The target is a DUF2383 domain-containing protein from Fulvivirga.

Target sequence: MSTRDKVLKKLNELLTRNYDAEYGYKEAVKDIKDSKLKKVFKTYVEQRNRFGHDIKGEIANLGEDPEKAKGTSVAGDIHRKWMNLKKVISSNNEEAILEECRRGEMVTWQDYNEALALEDLPPTTMTLLEDHKRKIDEALYDIMELKSDYAS

Starting minibinder sequence: MKEKKYTKEELEAMSLEELSKILQQRPLFPSAYYKLRKKGYSSDSIFKGKSKNTKDLKVLLIYALQNA

Co-folded model of the target and the binder:
Amino acid sequence: MSTRDKVLKKLNELLTRNYDAEYGYKEAVKDIKDSKLKKVFKTYVEQRNRFGHDIKGEIANLGEDPEKAKGTSVAGDIHRKWMNLKKVISSNNEEAILEECRRGEMVTWQDYNEALALEDLPPTTMTLLEDHKRKIDEALYDIMELKSDYAS
Amino acid sequence: MKEKKYTKEELEAMSLEELSKILQQRPLFPSAYYKLRKKGYSSDSIFKGKSKNTKDLKVLLIYALQNA
Repeated sequence: MSTRDKVLKKLNELLTRNYDAEYGYKEAVKDIKDSKLKKVFKTYVEQRNRFGHDIKGEIANLGEDPEKAKGTSVAGDIHRKWMNLKKVISSNNEEAILEECRRGEMVTWQDYNEALALEDLPPTTMTLLEDHKRKIDEALYDIMELKSDYAS
Repeated sequence: MKEKKYTKEELEAMSLEELSKILQQRPLFPSAYYKLRKKGYSSDSIFKGKSKNTKDLKVLLIYALQNA
């Protein structure tokens, strides 16, 4: 598999992961009652949507139609970490909701880490993914801090 | 993918910037990042491997890498 094909495969996987996260946060925003968490999750909806658009731009820069993404969610293919978020939202247990968000973001984090480990990653792709991963690191920090706040 | 184990001697020979870069690639980094932030290190200090007290941060980064 060529370097270009490996990069495109990883970008398509990251696109799917960001859409899964955006969907998970959108569902939480609909039903969560806590106004602070609702505001925080609205921020993450916007961020993950922007990450998806950024990745589509890179896919296009590499000469592939981003709408051809393989491995996009089929019914029931939302990553299992985000599946549990939908289940706990109705409980309005803020700590449990945040724990499921942490688990989902860890999956996204690991996928970014794998993409950044690719040899011969184009400099523009590397810069973009490093920026995204740093923002995911900050989201994980915020989630763990909020989880601690609601646990007490 | 390579998660190379380093000896203590190898880690101690590395710069703070290099230690930070390696740690950021490890699966335990989000937890390590959280703990370092709770100790009062800024995001820039942790991501860039820079600190007013280089010795203290280096000890913490080496400890984190030994437990990864």

All structures and binding outcomes here are computed predictions, not experimental findings.

Q: Round 1 swaps the binder's glutamine 25 to methionine, proline 30 to isoleucine and phenylalanine 47 to tyrosine. Gln25 makes a backbone hydrogen bond to target Asn113, Pro30 rests against target Met106, Trp109 and Leu140, and Phe47 against target Arg134 and Asp137. Is this favourable or unfavourable for binding?

A: Unfavourable, by prediction, so the starting design remains the current lead. Met25 adds packing against target Asn113, Leu116 and Ala117, Ile30 reaches target Asp137, and Tyr47 hydrogen-bonds to it. These gains do not explain the loss.

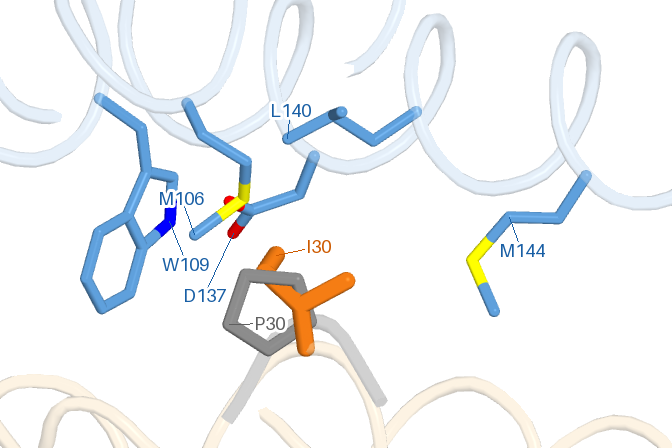
Proline 30 to isoleucine, with the old side chain gray, the new one orange, and target residues including Met106, Trp109 and Leu140 blue. Only one of the repeated predictions is pictured each time, with dashes for its possible hydrogen bonds; the discussion ignores those that don't recur across predictions.

Q: Round 2 combines proline 30 to isoleucine, tyrosine 33 to glutamate and serine 43 to histidine. Tyr33 hydrogen-bonds to target Glu138 and lies against Tyr141, while Ser43 grazes target Arg134 and Glu138. True or false: this would cost some binding.

A: True, much predicted binding is lost, and no reliable complex emerges. Glu33 may be repelled by target Glu138.

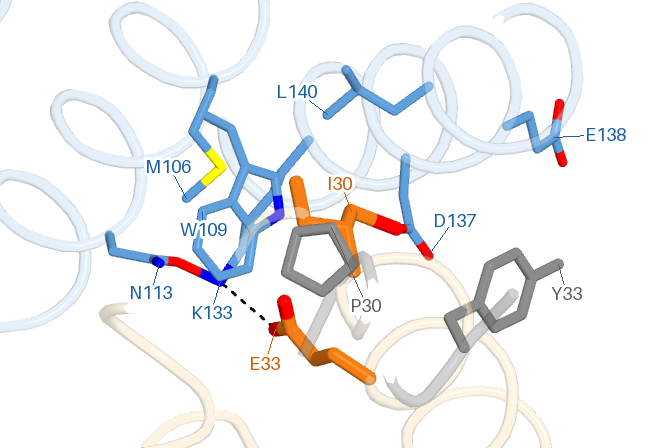
Proline 30 to isoleucine and tyrosine 33 to glutamate, with target Trp109 and Glu138.

Q: Round 3 takes glutamine 25 to methionine, proline 30 to isoleucine and tyrosine 33 to glutamate, at contacts with target Asn113, Trp109 and Glu138 respectively. Is binding diminished?

A: Yes, predicted binding is greatly diminished, with the binder's placement uncertain. Charge repulsion is again plausible, though Glu33 is not tested alone.

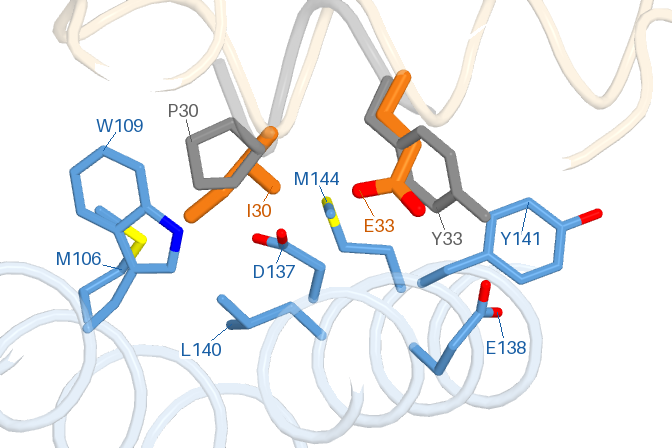
Proline 30 to isoleucine and tyrosine 33 to glutamate, overlaid on the lead by target Trp109 and Glu138.

Q: Suppose round 4 swaps arginine 26 to phenylalanine, proline 27 to glutamate and tyrosine 33 to lysine. The first two sit in a loop that skims the area around target Trp109. Would that be an upgrade?

A: No, a large predicted downgrade, with no dependable docking. Lysine complements target Glu138 in charge, so losing the ring against target Tyr141 may matter more.

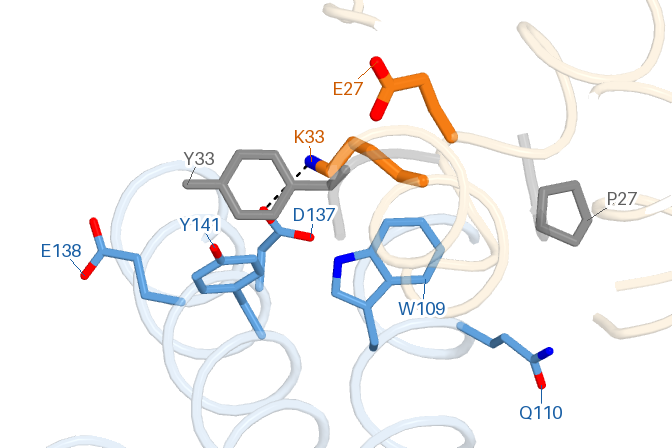
Tyrosine 33 to lysine and proline 27 to glutamate, with target Trp109, Glu138 and Tyr141.

Q: Round 5 makes glutamine 24 to tryptophan, plus arginine 26 to leucine and proline 27 to phenylalanine in the loop. Gln24 has a backbone hydrogen bond with target Lys133. Does this impair binding?

A: Yes, modelled binding is severely impaired, and the contacts are unresolved. This edge of the interface may not accommodate so much hydrophobic bulk.

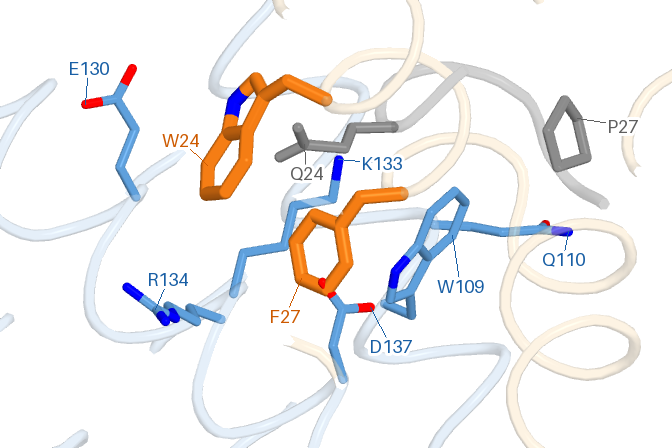
Glutamine 24 to tryptophan and proline 27 to phenylalanine, overlaid on the lead by target Trp109 and Lys133.

Q: Round 6 tries glutamine 24 to lysine, arginine 37 to lysine and aspartate 44 to tyrosine. Arg37 forms a salt bridge with target Glu138, and Asp44 with target Arg134. Favourable or unfavourable?

A: Strongly unfavourable in the prediction, with no clear binding arrangement. Lys24 may repel target Lys133, and tyrosine cannot keep Asp44's charge pairing.

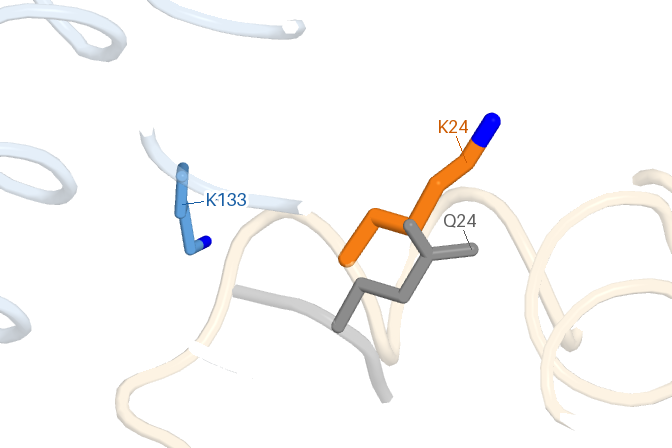
Glutamine 24 to lysine, overlaid on the lead by target Lys133.

Q: Round 7 swaps arginine 26 to glutamine, proline 30 to alanine and phenylalanine 47 to tyrosine, revisiting the contacts around target Trp109 and Asp137. True or false: the binder would lose some binding.

A: True, predicted binding falls. Gln26 still only brushes target Trp109, and Tyr47 hydrogen-bonds to target Asp137. Ala30 keeps target Leu140 but loses Met106 and Trp109, probably leaving that hydrophobic patch poorly covered.

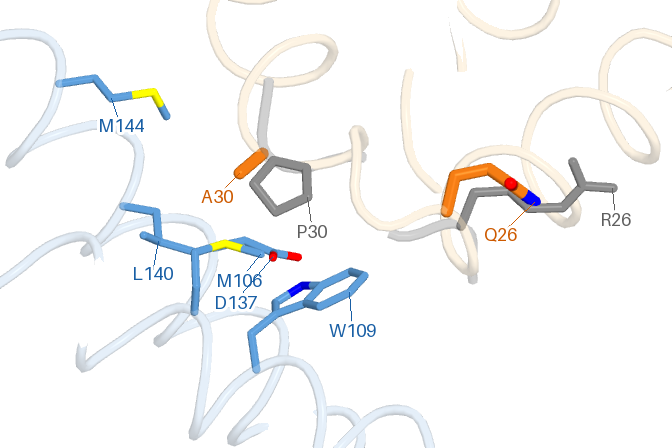
Proline 30 to alanine and arginine 26 to glutamine, with target Met106, Trp109 and Leu140.

Q: Round 8 brings glutamine 25 to aspartate, phenylalanine 29 to tyrosine and serine 43 to histidine. Phe29 nestles against target Trp109 and Asp137. Is binding diminished in this variant?

A: Yes, computed binding drops sharply, and the binder cannot be placed reliably. One possibility is that Phe29's niche has no room for a hydroxyl.

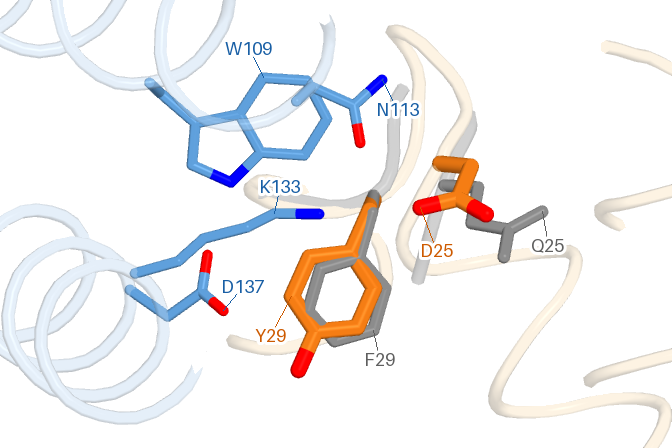
Phenylalanine 29 to tyrosine and glutamine 25 to aspartate, overlaid on the lead by target Trp109 and Asn113.

Q: Suppose round 9 swaps glutamine 25 to arginine, tyrosine 33 to leucine and serine 43 to alanine, opposite target Asn113, Tyr141 and Arg134 respectively. Is that an upgrade?

A: No, a steep predicted downgrade, without a trustworthy complex. Leucine may be a poor substitute for a flat ring against target Tyr141.

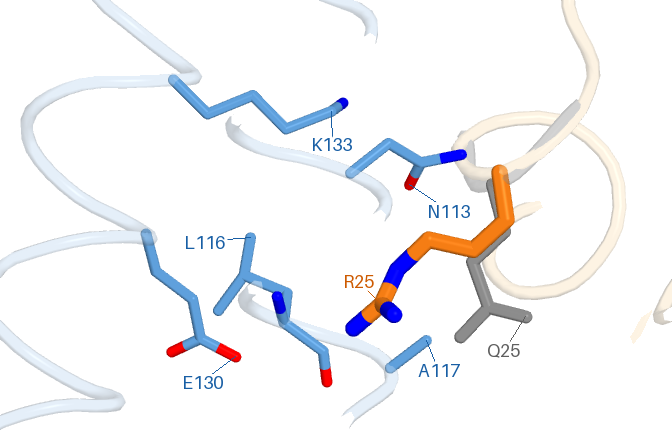
Glutamine 25 to arginine, with target Asn113, Leu116 and Lys133.

Q: Round 10 tries tyrosine 34 to leucine, aspartate 44 to asparagine and phenylalanine 47 to arginine. Tyr34 lies across target Tyr141, Met144 and Glu145, and the other two meet target Arg134. Does this impair binding?

A: Yes, predicted binding is badly impaired, and the fit is undetermined. Arg47 may repel target Arg134 just as Asp44's balancing charge disappears.

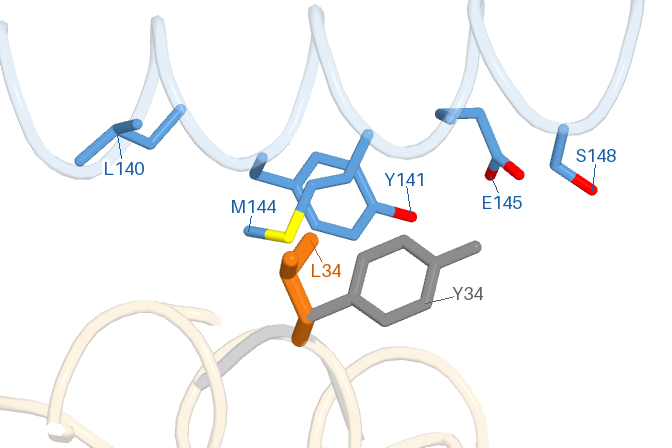
Tyrosine 34 to leucine, overlaid on the lead by target Tyr141, Met144 and Glu145.

Q: Round 11 combines glutamine 24 to tyrosine, tyrosine 34 to leucine and lysine 38 to asparagine. Lys38 forms a salt bridge with target Glu145. Is this favourable or unfavourable?

A: Very unfavourable, as modelled, with no convincing placement. Removing both a ring and a charge may loosen the hold around target Glu145.

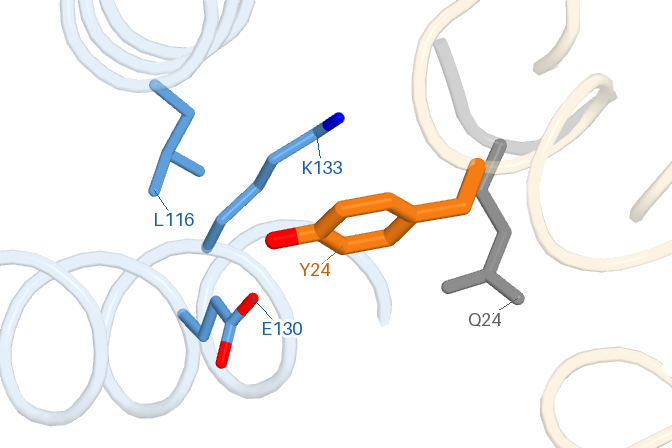
Glutamine 24 to tyrosine, overlaid on the lead by target Leu116, Glu130 and Lys133.

Q: Round 12 swaps glutamine 25 to methionine, leucine 28 to alanine and alanine 68 to aspartate. Only Gln25, through its bond to target Asn113, makes lasting contact. True or false: this would cost some binding.

A: False; it gains predicted binding, and all three swaps enter the current lead. Met25 keeps the backbone bond and adds packing against target Asn113, while Ala28 and Asp68 make no consistent contact. That packing may help, but no variant isolates it.

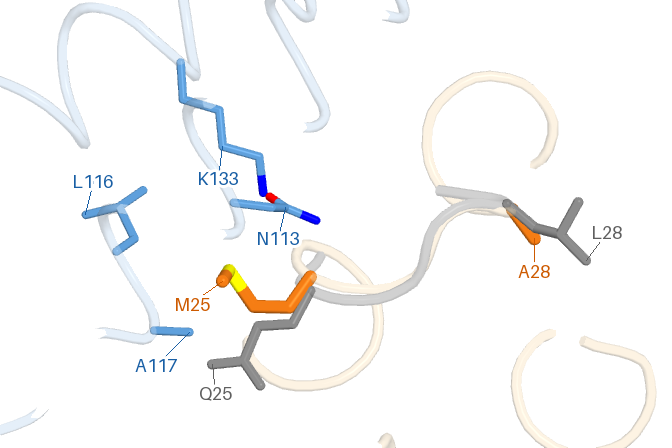
Glutamine 25 to methionine and leucine 28 to alanine, with target Asn113, Leu116 and Ala117.

Q: Round 13 takes phenylalanine 29 to tyrosine, aspartate 44 to tyrosine and phenylalanine 47 to asparagine. Between them, the old residues hold target Trp109, Arg134 and Asp137. Is binding diminished?

A: Yes, predicted binding is far below the current lead's, with no settled arrangement. Losing Phe47's ring and Asp44's charge probably contributes, and Tyr29 is again a suspect.

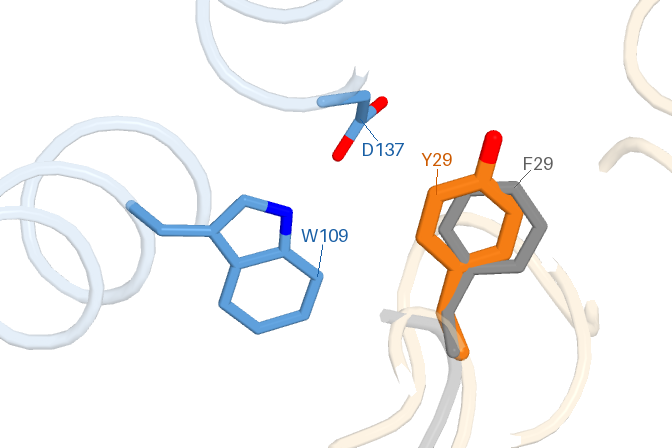
Phenylalanine 29 to tyrosine, overlaid on the lead by target Trp109 and Asp137.

Q: Suppose round 14 swaps arginine 26 to glutamine, tyrosine 33 to phenylalanine and phenylalanine 47 to tryptophan. Arg26 grazes target Trp109 and Asn113, Tyr33 meets target Glu138 and Tyr141, and Phe47 meets target Arg134 and Asp137. Would that be an upgrade?

A: Yes, a predicted upgrade, and all three join the current lead. Gln26 stays peripheral. Phe33 gives up the hydrogen bond to target Glu138 and rests against Asp137 and Tyr141. Trp47 spans target Arg134, Asp137 and Glu138, hydrogen-bonding to Asp137. Elsewhere, binder Ser43 gains a hydrogen bond to target Glu138, and binder Asp44 loses its salt bridge. Tryptophan's broad ring and NH donor plausibly suit this charged surface, though the swaps cannot be credited separately.

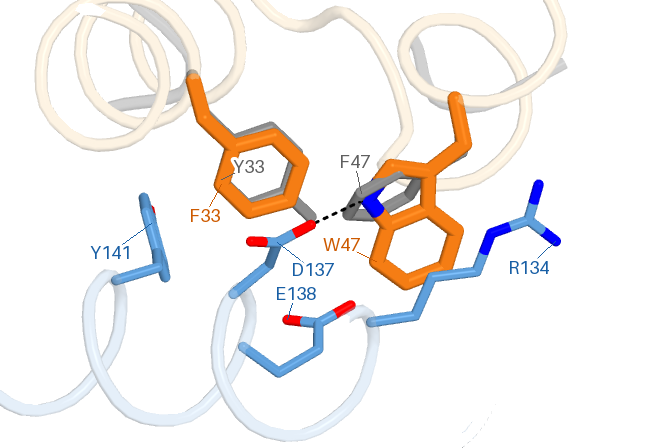
Phenylalanine 47 to tryptophan and tyrosine 33 to phenylalanine, with target Arg134, Asp137, Glu138 and Tyr141.

Q: Round 15 tries glutamine 24 to leucine, methionine 25 to tryptophan and arginine 37 to tryptophan. Met25 now touches target Asn113 and Ala117, and Arg37 engages target Glu138 and Tyr141. Does this impair binding?

A: Yes, computed binding is heavily impaired, leaving the interface undefined. Trading a salt bridge for a bulky neutral ring is a likely contributor.

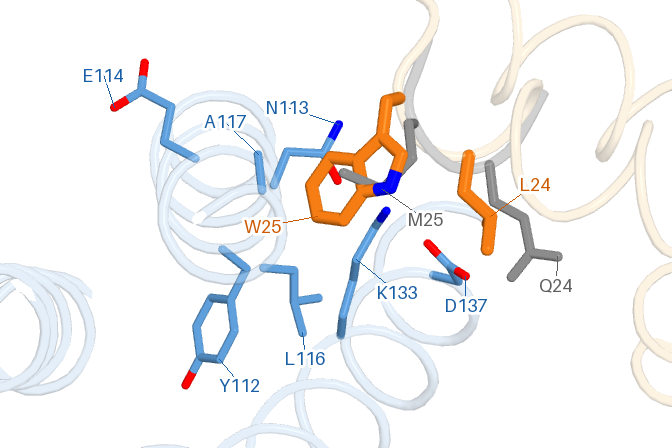
Methionine 25 to tryptophan and glutamine 24 to leucine, overlaid on the lead by target Asn113 and Lys133.

Q: Round 16 revisits those contacts with methionine 25 to tyrosine and arginine 37 to lysine, adding lysine 2 to glutamine outside the interface. Favourable or unfavourable?

A: Neither; the prediction looks about neutral, and the current lead stays. Tyr25 keeps the backbone bond and leans on target Leu116 and Lys133. Lys37 retains arginine's contacts, suggesting that either positive side chain can serve. Gln2 makes no lasting contact.

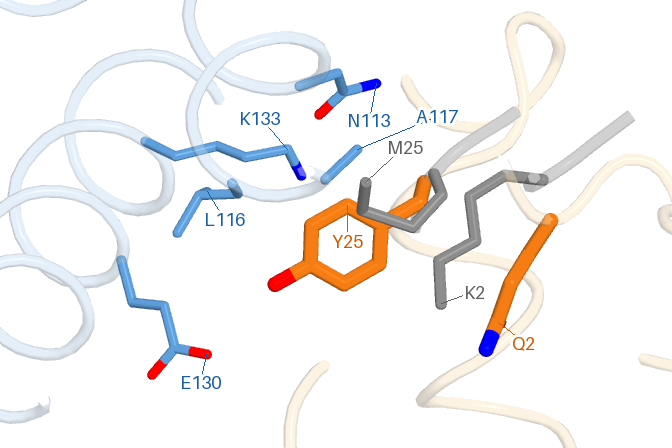
Methionine 25 to tyrosine and lysine 2 to glutamine, with target Asn113, Leu116 and Lys133.

Q: Round 17 swaps methionine 25 to asparagine, tyrosine 34 to lysine and arginine 37 to tyrosine, at contacts with target Asn113, Met144 and Glu138 respectively. True or false: this would cost some binding.

A: True, much predicted binding is lost, and no credible complex appears. Giving up Tyr34's ring and Arg37's salt bridge may undo the packing around target Tyr141.

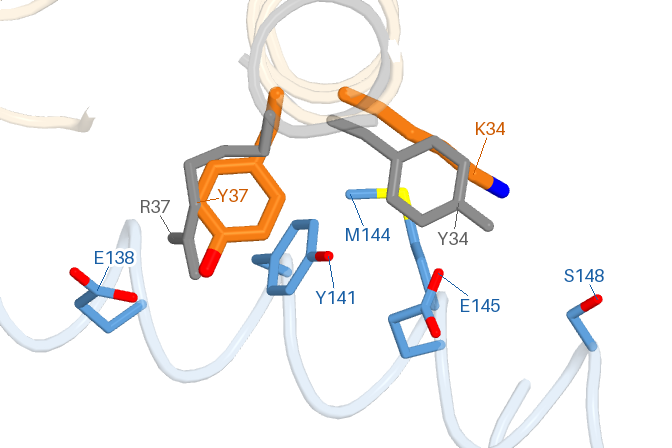
Tyrosine 34 to lysine and arginine 37 to tyrosine, overlaid on the lead by target Glu138, Tyr141 and Met144.

Q: Which design comes out best?

A: The round 14 design, predicted to bind far better than the start. It carries Met25, Gln26, Ala28, Phe33, Trp47 and Asp68.

Final sequence: MKEKKYTKEELEAMSLEELSKILQMQPAFPSAFYKLRKKGYSSDSIWKGKSKNTKDLKVLLIYALQND

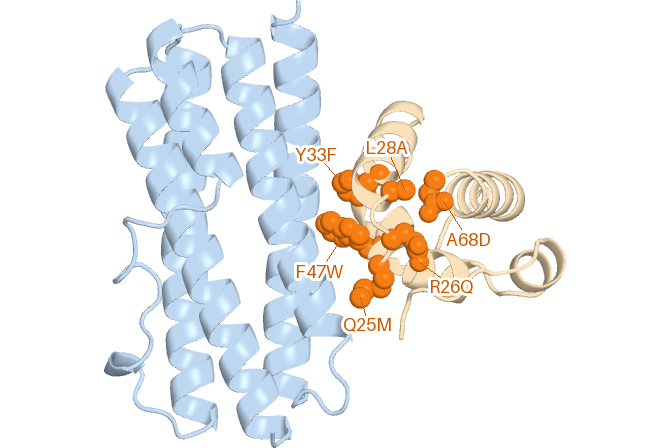
The final complex, with the target pale blue, the binder pale orange and side chains that differ from the start as orange spheres.

Q: What does this target want from a binder?

A: The predictions favour rings laid against its helices: binder Phe29 and Pro30 around target Trp109, binder Phe33 and Tyr34 around target Tyr141, and binder Trp47 over target Arg134 and Asp137. Position 33 seems to need its ring more than its hydroxyl. They also favour positive side chains at binder positions 37 and 38, facing target Glu138 and Glu145, with binder Ser43 adding a hydrogen bond. Binder Gln24 and Met25 make backbone bonds to target Lys133 and Asn113, and tyrosine appears tolerated at 25.

Because swaps come in groups, the cautions are inferences. On the binder, the predictions discourage replacing Gln24 or Pro30, adding a hydroxyl at 29, removing the rings at 33, 34 or 47, and neutralising 37 or 38. Extra contacts alone do not ensure better predicted binding.